# Swapping Residues on an Antibody Fv Against a *Streptomyces* Nudix Hydrolase Domain

Target, a Nudix hydrolase domain-containing protein from *Streptomyces*: MVVCHDRQGRILVHRRAEQVPRFPGHYEVGVGGALGVGESYEQAASRELDEELGVSAAVRFRFKFLNRSGLSPHWLGVCDAVVPRAGMPNSNEVAWHGWLSESDLPRILREWTFTPDSPEILDRYFARRADGTSAQ

Starting design, VH then VL, each chain numbered sequentially from its first residue: VH: QVQLQESGPGLVKPSETLSLTCTVSGGSIRDYEWSWVRQPPGKGLEWIGYIFMGESTRYNPSLKSRLTISVDMSKSQFSLTLSSATAADTAVYYCARRDARTPKGAFDYWGQGTLVTVSS VL: DIVMTQSPLSLPVTPGEPASISCRSSQSLLTSQGKNYLAWYLQKPGQSPQLLIYLASNRASGVPDRFSGSGSGTDFTLKISRVEAEDVGVYYCMQSFSLTFTFGQGTRLEIK

Folding the sequences together gives this model.
Amino acid sequence: MVVCHDRQGRILVHRRAEQVPRFPGHYEVGVGGALGVGESYEQAASRELDEELGVSAAVRFRFKFLNRSGLSPHWLGVCDAVVPRAGMPNSNEVAWHGWLSESDLPRILREWTFTPDSPEILDRYFARRADGTSAQ
Amino acid sequence: QVQLQESGPGLVKPSETLSLTCTVSGGSIRDYEWSWVRQPPGKGLEWIGYIFMGESTRYNPSLKSRLTISVDMSKSQFSLTLSSATAADTAVYYCARRDARTPKGAFDYWGQGTLVTVSS
Amino acid sequence: DIVMTQSPLSLPVTPGEPASISCRSSQSLLTSQGKNYLAWYLQKPGQSPQLLIYLASNRASGVPDRFSGSGSGTDFTLKISRVEAEDVGVYYCMQSFSLTFTFGQGTRLEIK
């Protein structure tokens, strides 16, 4: 999955449509999908950026972890990217998208109904930045 | 408590732009979907469109080509413009709120409505 | 678009008797989590609409318990167990399952 930033550092969040088979109406961070056969996390991330946002951007692998928050335990690779502020196309799958400031996210994660794994992904993502695992 | 109040000209000439503003008081304009709904005299309700989080809009396809919804966060106002007005646009216009943070799906607050007549 | 069809369109009732209004959708309003995105509104004479029922069966705050909603998928019913004079007006169902919200035609409830 990809944590997408705009050039102002805001993070992409979207709401799943009511007719989707999993987590209808739930909010979700970034873009993601299943790995293809023989696909690296970075290759999958680049493909998802093209499929969901129609953009090509440099992706950076950050970490992977065993995600137990979703429907079943699975390994989840987390990448990030800085992308142009492109809209997600309206679809049968995406009811809304927006670019949210990092300062708003703690409140939004408490008050809005997110998919079960989104809060854990963001907790781990921000914890790794704060621990000085950054390239600085 | 949250209160919504529509305002704008009650009379619009054909081919001109219909413009309305909804003022929100007693609550935050953030984190909610703000809709326009209209009702021609003696007829039923028609959803026009909404704005969410100040930027994201969704429009009824039947009106989309003529319609703009916008928000002024500092004034706690959202607005409707409908270009190329015709007599078919004569209606009472309501603003309404939907809580999109949690899945309830309904308009919980409505304005009082304002009649707009499109006539020469 | 999801078409919402109400019946009857006109409903004369005697005070104290029950009333029932049907709403049908052209597509299912049921999510994979078992929620039906169907609401009922009452518009009293000269007033704006007010929410009665959300998610097919939940009464909004302040709505008397003589109002109840039921149904699932494509068929929904609003019932008033004992009609009172203040219940006069036009009742609308609305779907919010799709990205374009649509209303039924309305049912005018009147006292005989």

Every structure and every outcome below is computed; none of it has been measured in an assay.

## VH D31F with VL S96R and F97T

In the computational model, do VH D31F, VL S96R and VL F97T together tighten or loosen the complex with the target?

They loosen it, and by a large margin in the prediction, so the starting design remains the best design so far. VH D31 sits in CDR-H1, where it forms a salt bridge with the target's R107 and both hydrogen-bonds to and packs against W112. F31 still packs on R107 and W112, but an uncharged ring cannot replace the salt bridge. In CDR-L3, R96 gains a salt bridge with the target's E18, while T97 loses most of F97's packing on E18 and Q19. A likely reason for the decline is the lost charge pairing at R107, though three swaps arrive together and none can be blamed alone.

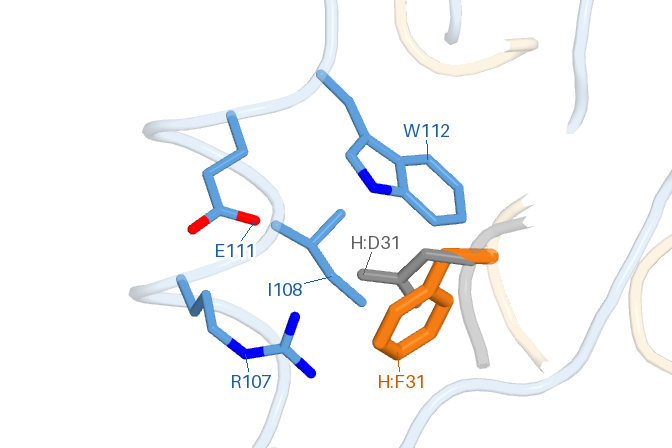
VH D31F, with the old side chain in gray, the new one in orange and the target's R107, I108, E111 and W112 in blue. These views use one predicted model apiece and draw its polar contacts as dashes; a bond that most other predictions lack is treated as absent in the text.

## VL S32D

When comparing with the best design so far, could you kindly tell me if the VL S32D version has improved predicted binding to the target?

No, predicted binding declines, and S32 stays. This CDR-L1 serine packs on the target's P21 and hydrogen-bonds to that residue's backbone. D32 still packs on P21 but no longer makes the hydrogen bond, and the neighbouring VL T31 loses its packing on E18. The missing hydrogen bond may account for the drop.

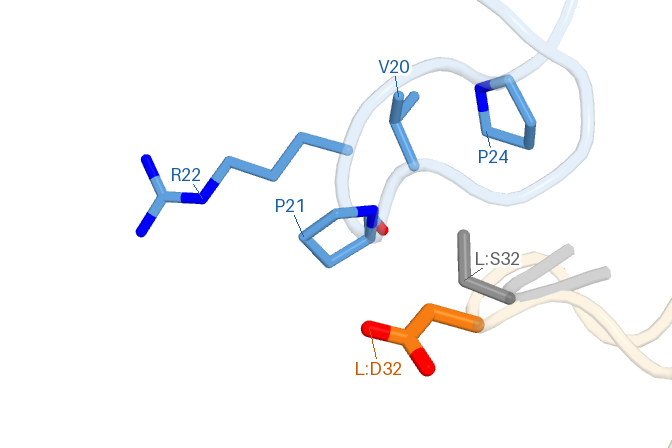
VL S32D beside the target's V20, P21, R22 and P24.

## VH E33D with R58K

We are trying to decide which designs to keep, so may I ask whether the VH E33D and R58K variant should bind the target worse than the best design so far?

Yes, it is predicted to bind worse, and neither swap is kept. In CDR-H1, D33 preserves E33's salt bridge with the target's R15. In CDR-H2, R58 hydrogen-bonds to the backbone of A95; K58 bonds to the backbone of V94 instead and packs on A95. VH Y50 also gains a hydrogen bond to the backbone of A95. Against that, VH S56 loses its hydrogen bond to W96, and VL F97 loses its packing on E18. Those losses nearby may outweigh the gains, but the two swaps are not separated.

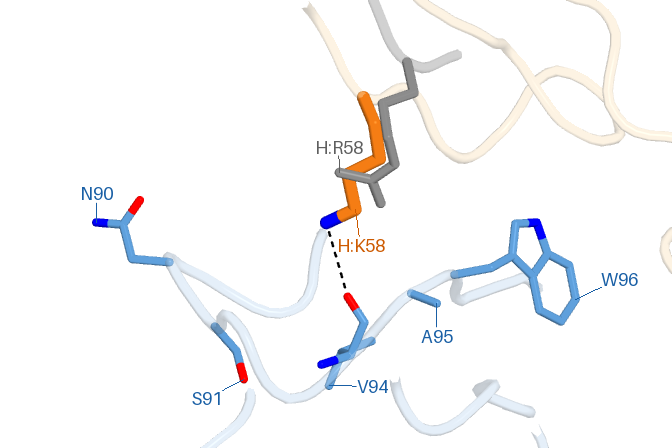
VH R58K beside the target's N90, S91, V94, A95 and W96.

## VH A100L with T102V

In the computational model, does the pair VH A100L and T102V tighten or loosen the complex?

It loosens the complex, with a large predicted drop, and the best design so far is unchanged. Both residues lie in CDR-H3. A100 makes a hydrogen bond from its own backbone to the target's Y27, while T102 has only slight contact with E111 and T113. The model cannot place the double variant reliably, so there are no new contacts to compare. One possibility is that the bulkier L100 does not fit where the small alanine sat, but this round cannot test that apart from T102V.

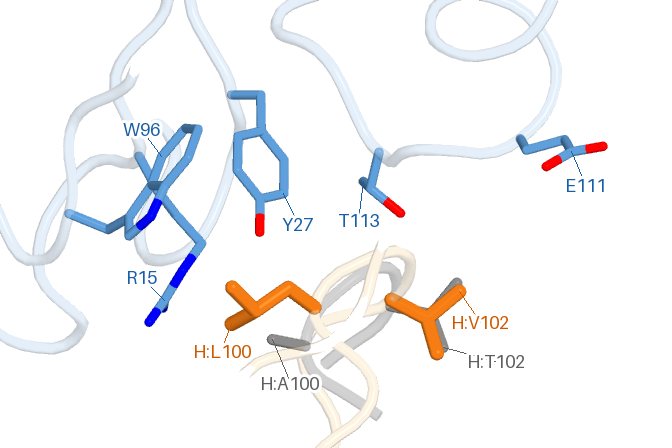
VH A100L and T102V beside the target's R15, Y27, W96, E111 and T113.

## VH K104R with VL Y37I

When comparing with the best design so far, could you kindly tell me if the version with VH K104R and VL Y37I has improved predicted binding?

Yes, predicted binding improves, and both swaps are carried forward. The contacts do not explain why. In CDR-H3, neither K104 nor R104 holds a steady contact with the target in this comparison, and both are positively charged. In CDR-L1, Y37 packs on the target's E18, and the smaller I37 does the same. The gain belongs to the pair, since neither swap is tried alone.

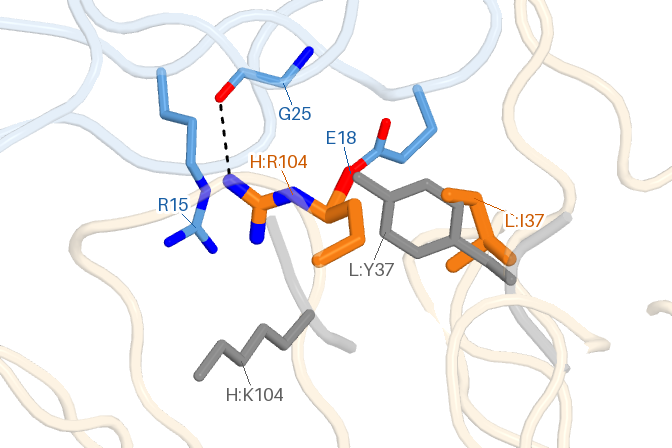
VL Y37I and VH K104R beside the target's R15, E18 and G25.

## VH T57R and R58N with VL T31N

We are trying to decide which designs to keep, so may I ask whether the variant with VH T57R, VH R58N and VL T31N should bind the target worse than the best design so far?

No, it is predicted to bind better, and all three swaps join the design. In CDR-L1, T31 packs on the target's E18 and P24; N31 keeps the packing on P24 and adds a hydrogen bond to E18. In CDR-H2, R58 gives up its hydrogen bond to the backbone of A95, and both R57 and N58 come only lightly near N90. Elsewhere, VH R101 now packs on E111, and VL L99 on N90 and S91. The new polar contact with E18 may contribute, but the three swaps share the credit.

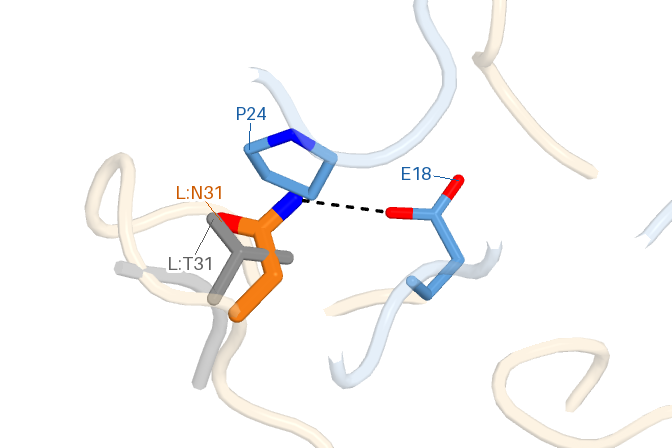
VL T31N beside the target's E18 and P24.

## VH D31T with VL S32N

In the computational model, do VH D31T and VL S32N tighten or loosen the complex?

They loosen it, again with a large predicted loss, so D31 and S32 both stay. N32 keeps every contact S32 had: hydrogen bonds to the backbones of the target's V20 and P21, and packing on P21. The visible change is in VH, where D31's salt bridge with R107 and its hydrogen bond and packing on W112 give way to slight contact from T31. Losing the negative charge opposite R107 is the likelier cause, though the pair is not split.

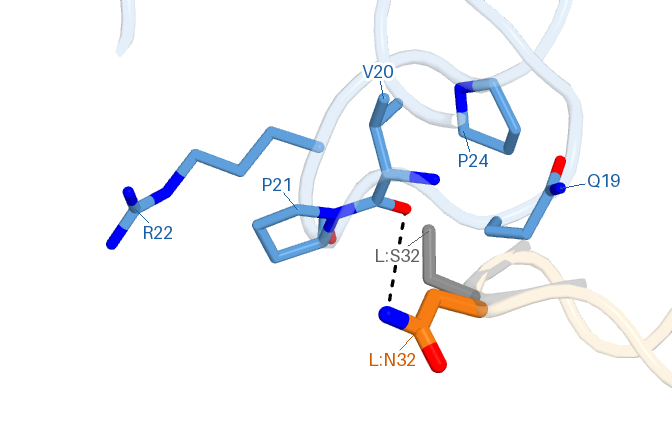
VL S32N beside the target's Q19, V20, P21, R22 and P24.

## VH P103L with VL L99T

When comparing with the best design so far, could you kindly tell me if the version with VH P103L and VL L99T has improved predicted binding?

No, predicted binding declines, and neither swap is kept. In CDR-H3, P103 has only slight contact with the target's E18, G25 and T113, whereas L103 packs on G25 and T113. In CDR-L3, L99 packs on N90, S91 and A95, and T99 loses the S91 part. The smaller, more polar threonine may cover this patch less well; the added packing from L103 does not rescue the pair.

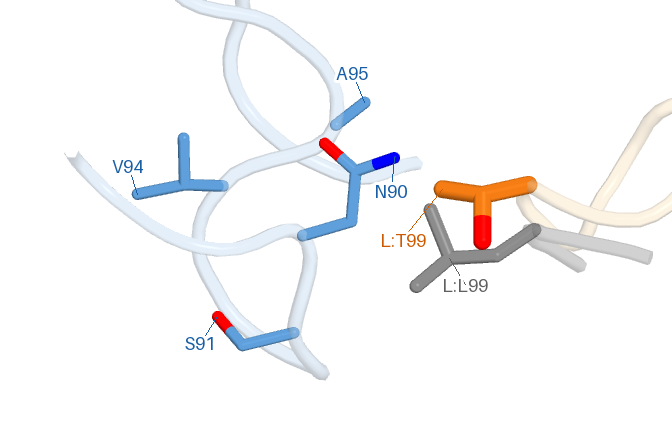
VL L99T beside the target's N90, S91, V94 and A95.

## VH G54I and P103I with VL L99D

We are trying to decide which designs to keep, so may I ask whether the variant with VH G54I, VH P103I and VL L99D should bind the target worse than the best design so far?

Yes, the prediction is worse, and the design stays as it was. I54 in CDR-H2 has no steady contact with the target, just like G54. I103 packs on G25. D99 replaces L99's packing on N90, S91 and A95 with a single hydrogen bond to N90. VH R101 trades its packing on E111 for a salt bridge with it, while VH D31 loses its hydrogen bond and packing on W112. Lost packing at both sites may explain the decline, without showing which swap is responsible.

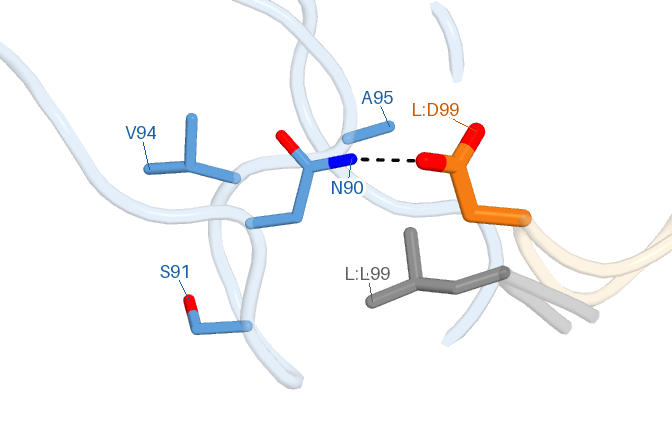
VL L99D beside the target's N90, S91, V94 and A95.

## VH Y50K with R98I

In the computational model, does the pair VH Y50K and R98I tighten or loosen the complex?

Neither; the predicted binding is about the same, and the pair is not carried forward. In CDR-H2, Y50 has slight contact with the target's R15 and A95, while K50 places a positive charge near the positive R15. In CDR-H3, R98 already has that same unfavourable closeness to R15, and I98 removes it. One like-charge pairing is exchanged for another, which may be why the result is level. VH F52 also gains a backbone hydrogen bond to W96, while VL L99 loses its packing on S91.

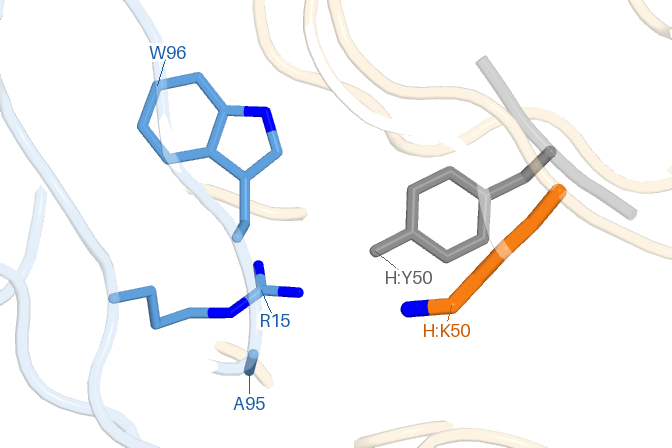
VH Y50K beside the target's R15, A95 and W96.

## VL L99Y

When comparing with the best design so far, could you kindly tell me if the VL L99Y version has improved predicted binding?

Yes, predicted binding improves, and Y99 is carried forward. This swap is made alone, so the gain is its own. Y99 packs on the same three target residues as L99: N90, S91 and A95. Across the interface, VH M53 gains packing on L100, and VH E55 on W96 and G98, while VH S56 loses its packing on W96. A larger, aromatic side chain may fill this patch better than leucine.

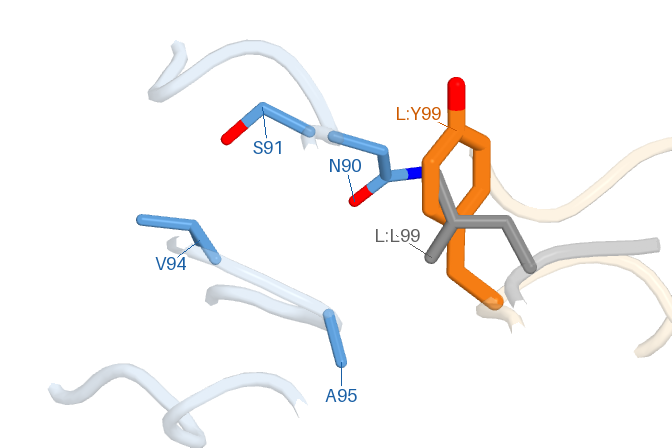
VL L99Y beside the target's N90, S91, V94 and A95.

## VH M53Y with VL Q33L and Y99D

We are trying to decide which designs to keep, so may I ask whether the variant with VH M53Y, VL Q33L and VL Y99D should bind the target worse than the best design so far?

Yes, it is predicted to bind worse, and none of the three is kept. In CDR-H2, M53 packs on the target's L100 and W112. Y53 packs on those plus W96 and I108, and hydrogen-bonds to D104 and to the backbone of S101. In CDR-L1, L33 packs on P24 as Q33 does. D99, however, keeps only the packing on N90, losing S91 and A95. VH D31 loses its hydrogen bond to W112, R57 its backbone hydrogen bond to N90, and P103 its packing on R15. These losses may outweigh Y53's gains.

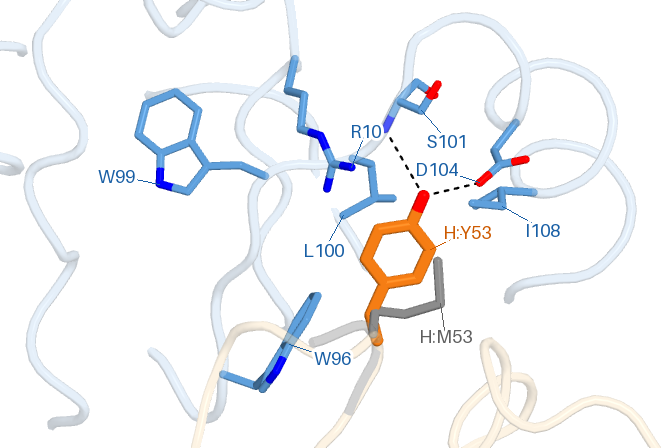
VH M53Y beside the target's R10, W96, W99, L100, S101, D104 and I108.

## VH M53Y with VL L29V and Q33L

In the computational model, do VH M53Y, VL L29V and VL Q33L tighten or loosen the complex when Y99 is left in place?

They loosen it in the prediction, and the best design so far stands. Y53 again adds contacts: packing on the target's I108 and hydrogen bonds to D104 and the backbone of S101. VH E55 gains a salt bridge with R10 but loses its packing on W96, and R57 loses its backbone hydrogen bond to N90. Position 29 in CDR-L1 has no steady target contact with either residue, and L33 still packs on P24. The contacts give no clear reason for the decline.

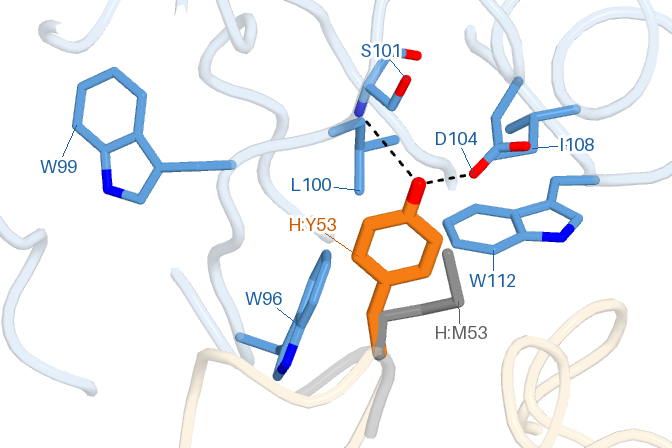
VH M53Y beside the target's W96, W99, L100, S101, D104, I108 and W112.

## VH M53Y with VL Q33L

When comparing with the best design so far, could you kindly tell me if VH M53Y and VL Q33L, with no other swap, improve predicted binding?

No, predicted binding declines, and M53 and Q33 stay. Y53 packs on the target's L100, D104, I108 and W112 and hydrogen-bonds to D104. VH S56 gains packing on W96 and a hydrogen bond to the backbone of H97. Meanwhile E55 loses its packing on W96 and G98, and R57 its backbone hydrogen bond to N90. Disturbed neighbours in CDR-H2 may cancel what Y53 adds, but Q33L always accompanies M53Y, so its share remains unknown.

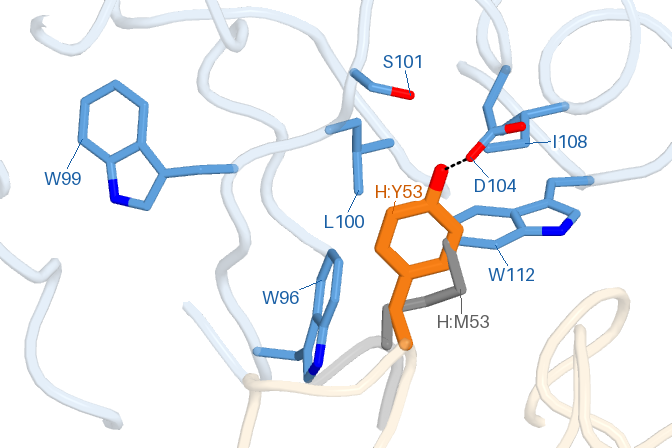
VH M53Y, from the version paired with VL Q33L alone, beside the target's W96, W99, L100, S101, D104, I108 and W112.

## VH E33S with E55F

We are trying to decide which designs to keep, so may I ask whether the VH E33S and E55F variant should bind the target worse than the best design so far?

Yes, far worse in the prediction, and both glutamates stay. E33 forms a salt bridge with the target's R15. E55 forms one with R85 and also packs on W96 and G98. Neither serine nor phenylalanine carries a charge, so both salt bridges become impossible, which plausibly explains the size of the drop. The model gives no reliable placement for this variant, and the two swaps are not tested apart.

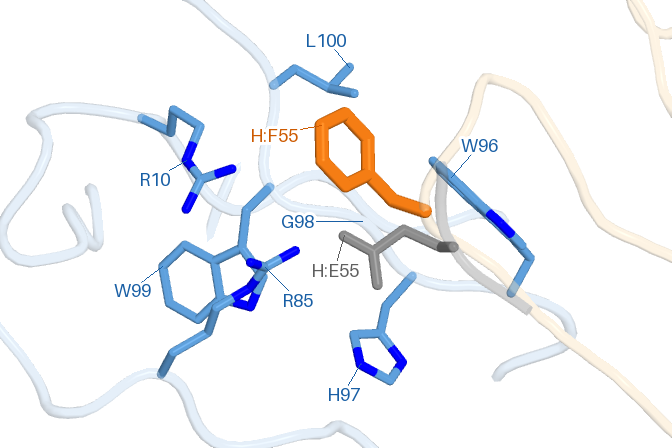
VH E55F, laid onto the earlier design's pose, beside the target's R10, R85, W96, H97, G98, W99 and L100.

## The design that stands at the end

The overall best is the version reached with VL L99Y. It carries VH T57R, R58N and K104R, and VL T31N, Y37I and L99Y, and is predicted to bind far better than the starting design. In its final model, VH R104 forms a salt bridge with the target's E18 and hydrogen-bonds to the backbone of P24, while N58 hydrogen-bonds to the backbone of A95. Neither contact was seen when those swaps were first compared.

Final design, VH then VL: VH: QVQLQESGPGLVKPSETLSLTCTVSGGSIRDYEWSWVRQPPGKGLEWIGYIFMGESRNYNPSLKSRLTISVDMSKSQFSLTLSSATAADTAVYYCARRDARTPRGAFDYWGQGTLVTVSS VL: DIVMTQSPLSLPVTPGEPASISCRSSQSLLNSQGKNILAWYLQKPGQSPQLLIYLASNRASGVPDRFSGSGSGTDFTLKISRVEAEDVGVYYCMQSFSYTFTFGQGTRLEIK

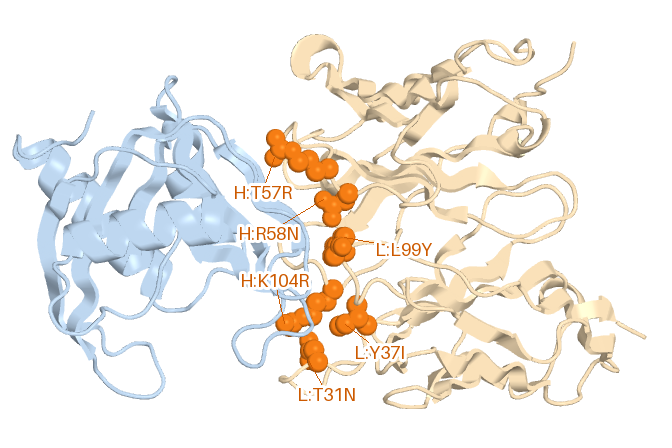
The whole final complex, with the target in pale blue, the binder in pale orange and the side chains that differ from the start as orange spheres.

## What this target wants from a binder

The predictions favor matching charge on the VH side. An acid at VH 31 faces the target's R107, and both uncharged replacements, F and T, come with large predicted losses, though always alongside other swaps. Acids at VH 33 and 55 pair with R15 and R85, and removing both at once is heavily penalized. Aspartate at 33 keeps its salt bridge, but the one variant containing it is still predicted to be worse. Near R15, positive charge at VH 50 or 98 looks like something to avoid, although exchanging one for the other changes little.

At VL 99, the patch formed by N90, S91 and A95 favors a large aromatic side chain. Tyrosine beats leucine in a clean comparison, while threonine and aspartate appear only in weaker combinations. At VL 32, a small polar serine that bonds to the backbone at P21 is favored over aspartate; asparagine keeps those bonds, but its own effect is unresolved. Asparagine at VL 31 suits E18 and P24 within a favorable group of swaps.

In CDR-H3, the predictions favor leaving A100 and T102 together as they are. At VH 53, methionine is the safer choice: tyrosine makes more contacts, yet every variant containing it, always with VL Q33L, is predicted to be worse. More contacts at one residue do not guarantee a better design, so check what the neighbours lose.